Target, a sulfotransferase family protein from Gammaproteobacteria: MGDTERLICILGMHRSGTSCVTGSLQQAGLFLGNCHTWNPHNKKGNRENQDFVDLHDDVLAANDGAWDRPPRKAVWSSAQLERAAELLRDNRSESPLGFKDPRTLLVLEGWKRVFPEIQFVGVVRHPNAVAQSLQKRSDMPAEQALTLWYAYNRVLLKEYRKKSFPILCFDEDEALFHRKLDRVAGQLGLNNGRGEQRFYDGQLKTSNSNLQQMERALPWKVKRLYKQILKRCL

Starting binder, a nanobody: DVQLVESGGGLVQPGGSLRLSCAASESISGISSLAWYRQGPGEQRELVAVISKKGRGFYADSVKGRFTISRDNAKNMVYLLMSNLRPEDTAVYYCNRSVRAPWGQGTQVTVSS

The site is mostly helical and rich in acidic side chains. One stretch of the target presents Asp51, Asp54, Asp57 and Asp58, and another presents Glu82, Arg83, Glu86 and Asp90. The binder's CDR3 loop lies against the first and its CDR2 against the second, while CDR1 reaches target Trp38 and Asp51. Numbering is sequential along each chain, with no antibody scheme applied.

All structures and binding effects here are model predictions, and experiments might show otherwise. Each variant is made from the template, meaning the best design so far, and compared with it.

## Gly30 and Lys54

Binder Gly30 only grazes target His36, while binder Lys54 forms a salt bridge with target Asp90. What happens if we change Gly30 to Arg and Lys54 to Asn together?

The predicted effect is positive, and both changes enter the template. Asn54 hydrogen bonds to target Glu86 and Asp90, whereas Arg30 finds no lasting partner. The new bonds may repay the lost salt bridge, but neither change is tested alone, so neither can claim the credit.

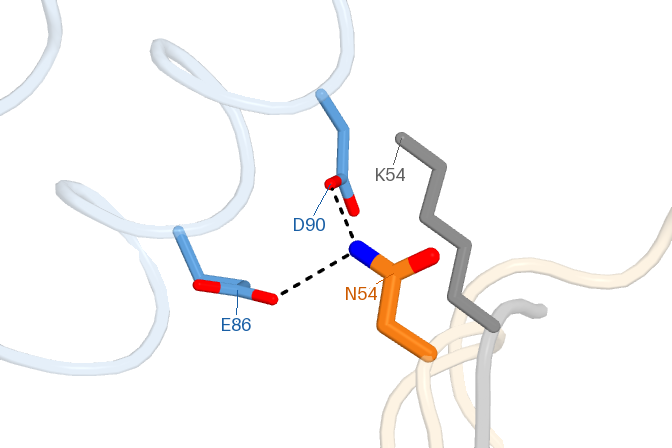
Binder Lys54 to Asn beside target Glu86 and Asp90, with the old side chain gray, the new one orange and target residues blue. Each close-up shows one of several predicted models, with close polar atoms joined by dashes; the discussion ignores those that don't recur across predictions.

## Lys53

Binder Lys53 rests against target Asp90. Does changing Lys53 to Arg, which keeps the charge, make a difference?

The predicted effect is neutral, and the template keeps Lys53. The arginine only brushes target Asn34 and Asp51, and binder Asn54 loses its hydrogen bond to target Glu86. This part of the interface seems to tolerate some rearrangement.

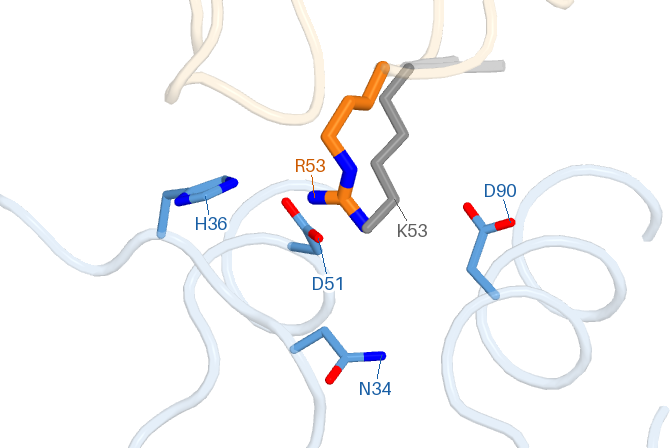
Binder Lys53 to Arg, with target Asn34, His36, Asp51 and Asp90.

## Tyr59

Further along CDR2, Tyr59 scarcely reaches target Ala79. What follows from removing its hydroxyl by changing Tyr59 to Phe?

Expected affinity stays about level, so Tyr59 remains. Phenylalanine makes the same glancing contact, suggesting that the hydroxyl contributes little.

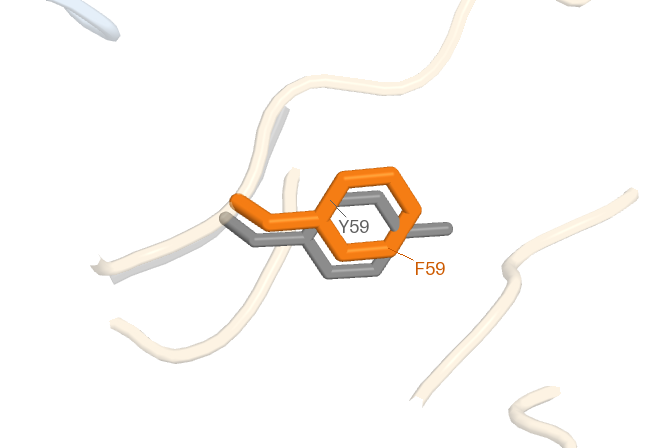
Binder Tyr59 to Phe, with no target residue near enough to draw.

## Phe58

The ring of binder Phe58 lies across target Glu82, Arg83 and Glu86. How does Phe58 to Leu fare?

The modelled interface deteriorates sharply, and Phe58 stays. The variant cannot be placed reliably on the target, so its contacts are unknown. A flat ring probably covers the carbon stems of these long charged side chains better than a smaller, branched group can.

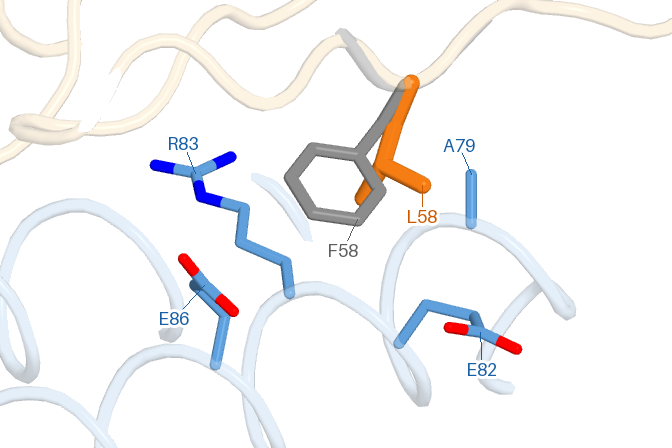
Binder Phe58 to Leu, laid onto the template's pose beside target Glu82, Arg83 and Glu86.

## Arg100

In CDR3, Arg100 forms a salt bridge with target Asp57 but also sits near the like charge of target Arg103. Which way does Arg100 to Pro tip the balance?

This change is expected to reduce affinity greatly and is dropped. No dependable pose emerges. Proline removes any repulsion, but it also gives up the salt bridge and constrains the backbone, and either cost could explain the result.

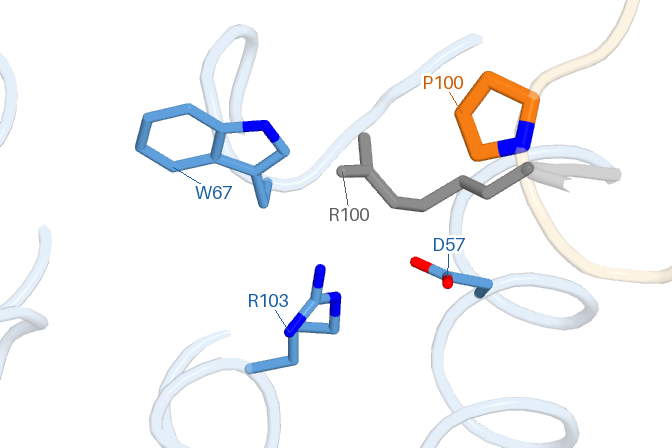
Binder Arg100 to Pro near target Asp57, Trp67 and Arg103.

## Val99

Binder Val99 nestles against target Asp57 and Ala61 and makes a backbone hydrogen bond to target Asp58. What does one extra carbon do, in Val99 to Leu?

The predicted effect is strongly negative, so the template retains valine. The binder's placement becomes uncertain. Perhaps the longer side chain crowds the helix and pulls the loop's backbone away from its partner.

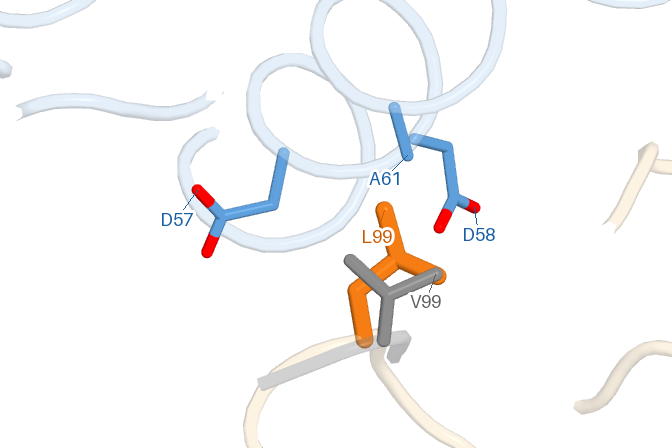
Binder Val99 to Leu beside target Asp57, Asp58 and Ala61.

## Amides at Ser32 and Ser98

Binder Ser32 hydrogen bonds to target Asp51 through both backbone and side chain, and binder Ser98 hydrogen bonds to target Asp54. What should we expect from Ser32 to Asn with Ser98 to Gln?

The modelled interface deteriorates badly, leaving no trustworthy pose, and both serines stay. Amides can donate hydrogen bonds too, so their extra length may be the difficulty, though we cannot tell at which position.

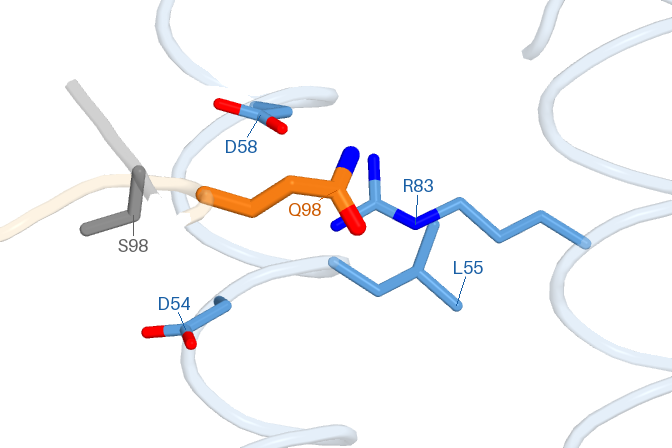
Binder Ser98 to Gln, overlaid on the template's pose with target Asp54, Leu55, Asp58 and Arg83.

## Nonpolar groups at Ser32 and Ser98

The same serines also sit snugly against target Asp51 and Asp54. What if we change Ser32 to Met and Ser98 to Val?

Together they are expected to reduce affinity steeply, and neither is kept. The variant has no well-defined position on the target. Covering a carboxylate without offering it a hydrogen bond is generally costly, which could apply at either spot.

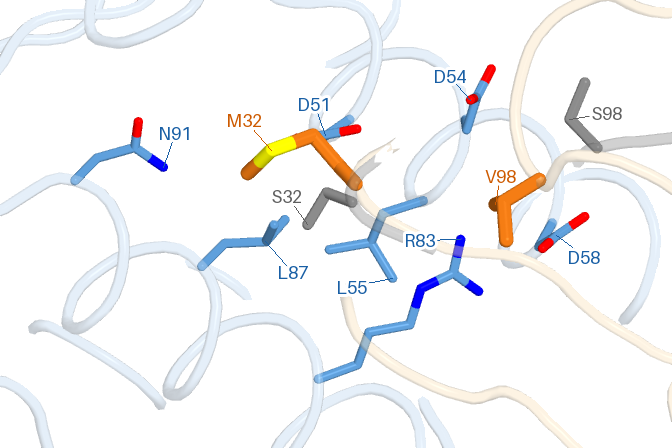
Binder Ser32 to Met and Ser98 to Val, laid onto the template's pose near target Asp51, Asp54, Asp58 and Leu87.

## Ser32 alone

Now leave binder Ser98 in place. What does Ser32 to Gln do, given the serine's bonds to target Asp51?

The modelled interface is about as good as before, and the template keeps Ser32. Glutamine lies against target Asp51 and Leu87 and hydrogen bonds to target Asp90 instead. Position 32 can therefore take a longer polar group, which casts suspicion on position 98 in the paired variants without proving it responsible.

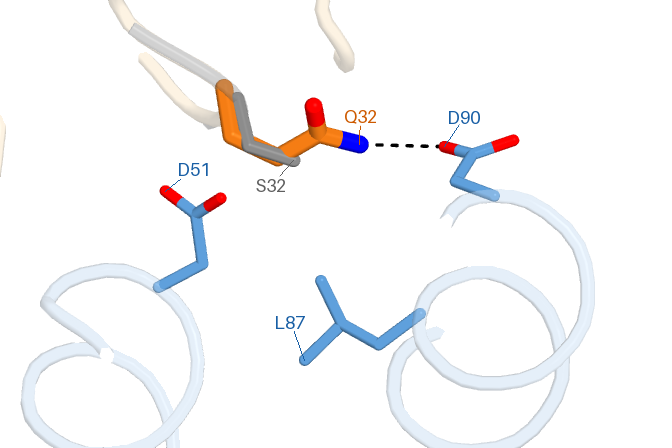
Binder Ser32 to Gln among target Asp51, Leu87 and Asp90.

## Val50

Binder Val50 leans on target Arg83. What comes of placing an opposite charge there with Val50 to Asp?

A large negative effect is predicted, with no convincing pose, and valine stays. Acidic residues surround target Arg83, so repulsion and the cost of partly burying a carboxylate may outweigh any salt bridge.

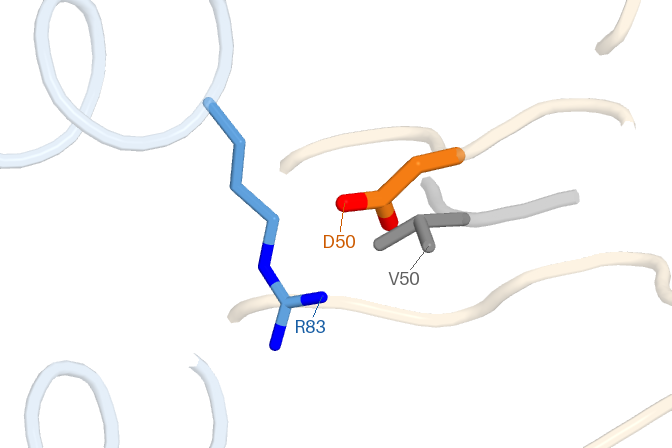
Binder Val50 to Asp next to target Arg83.

## Ser33 and Arg100

Binder Ser33 lightly touches target Asp51 and Arg83, while binder Arg100 pairs with target Asp57. How does moving the positive charge work out, through Ser33 to Lys and Arg100 to Phe?

The predicted effect is heavily negative, and the template is unchanged. The binder again lacks a reliable placement. Losing the salt bridge would fit the earlier proline result, but lysine might also crowd or repel target Arg83.

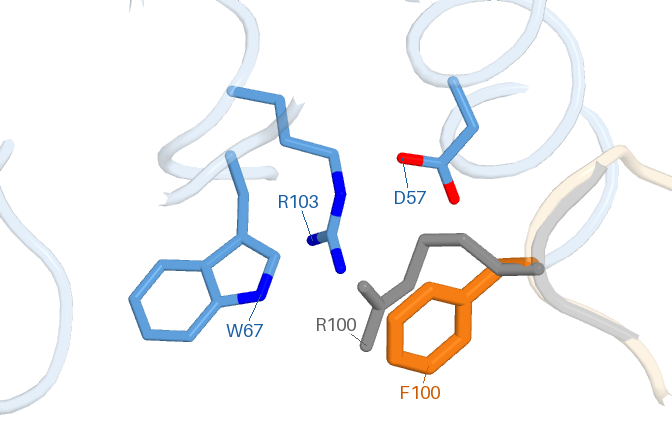
Binder Arg100 to Phe, overlaid on the template's pose with target Asp57, Trp67 and Arg103.

## Ser52

In CDR2, Ser52 makes only faint contact with target Glu86. What happens when we add a ring, changing Ser52 to Tyr?

The modelled interface improves, and Tyr52 joins the template. Its ring spreads over target Glu82, Arg83 and Glu86, and other contacts shift. Binder Phe58 reaches target Ser78, binder Ser33 hydrogen bonds to target Arg83, and binder Ser32 trades its side-chain bond to target Asp51 for one to Asp90.

Meanwhile, binder Tyr37 loses its hydrogen bond to target Asp58, and binder Val50 leaves target Arg83. Broader aromatic coverage of the helix plausibly outweighs these losses.

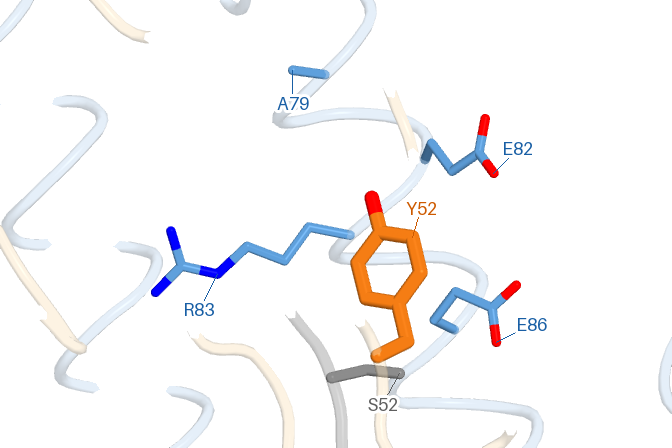
Binder Ser52 to Tyr beside target Ala79, Glu82, Arg83 and Glu86.

## Asn54 and Ser98

Binder Asn54 now hydrogen bonds to target Glu86, while binder Ser98 touches target Asp54 and bonds to target Asp58. Where do Asn54 to Leu and Ser98 to Gly take us?

They are expected to reduce affinity severely and are discarded. No pose is clear enough to read. Both remove a hydrogen-bonding side chain, and glycine may also loosen CDR3, so either could be responsible.

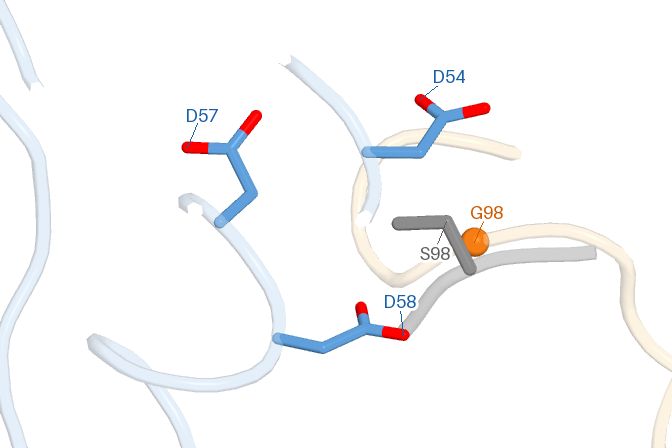
Binder Ser98 to Gly, laid onto the template's pose near target Asp54, Asp57 and Asp58.

## Ser33 alone

Binder Ser33 hydrogen bonds to target Arg83. What is the effect of Ser33 to Thr, which keeps the hydroxyl and adds a methyl?

The modelled interface deteriorates greatly, so serine stays. Threonine presses against target Arg83 without the hydrogen bond, and binder Arg100 loses its salt bridge to target Asp57. The methyl may shift the binder enough to disturb distant contacts.

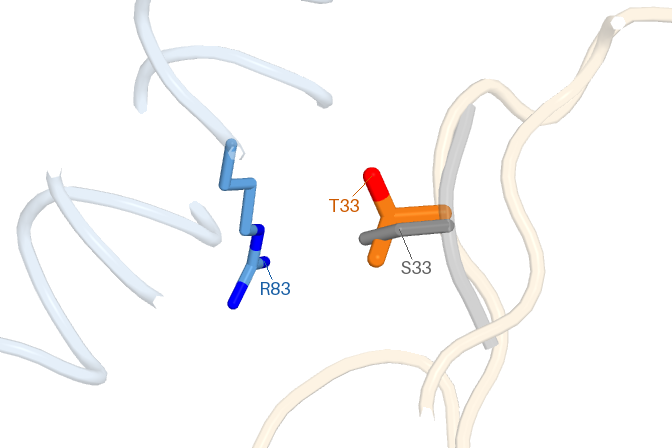
Binder Ser33 to Thr next to target Arg83.

## Tyr52

Binder Tyr52 covers target Glu82, Arg83 and Glu86. How does it do without its hydroxyl, in Tyr52 to Phe?

The change is expected to enhance affinity and is kept. Phenylalanine covers the same residues, and binder Arg100 gains contact with target Ala66. The ring appears to be what matters, although the local contacts do not explain why removing the hydroxyl helps.

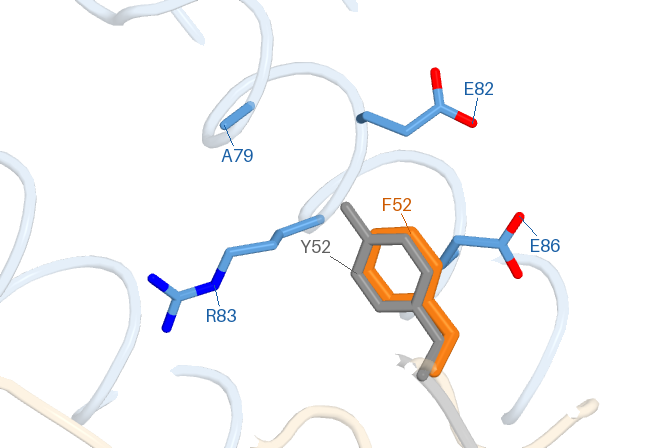
Binder Tyr52 to Phe beside target Ala79, Glu82, Arg83 and Glu86.

## The resulting design

The best design carries Gly30 to Arg, Ser52 to Phe and Lys54 to Asn: DVQLVESGGGLVQPGGSLRLSCAASESISRISSLAWYRQGPGEQRELVAVIFKNGRGFYADSVKGRFTISRDNAKNMVYLLMSNLRPEDTAVYYCNRSVRAPWGQGTQVTVSS

Its modelled interface improves greatly on the starting one, and is predicted with moderate confidence.

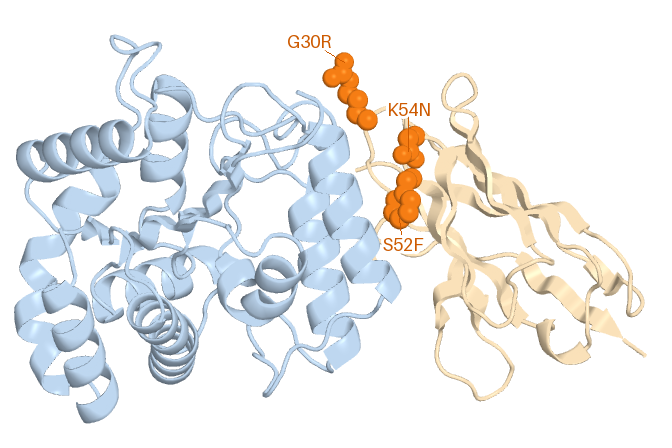
The final complex, with the target pale blue, the binder pale orange and side chains that differ from the start as orange spheres.

What, then, does this target want from a binder? The predictions favor aromatic rings at binder positions 52 and 58, lying along the target helix from Ser78 to Glu86. Around them they favor polar and basic groups: binder Asn54 bonds to target Glu86, binder Arg56 pairs with target Glu82 and Glu86, and binder Ser32 links target Asp51 and Asp90.

On the other acidic stretch, they favor keeping CDR3 intact, with small polar Ser98 and compact Val99 against target Asp58, and Arg100 against target Asp57. Binder Arg97 forms salt bridges with target Asp51 and Asp54, although it, like Arg56, is never varied.

They disfavor an acid at binder position 50, leucine at 58 or 99, proline at 100 and even a little added bulk at 33. Replacing binder Ser98 also looks risky, though that evidence comes only from paired changes.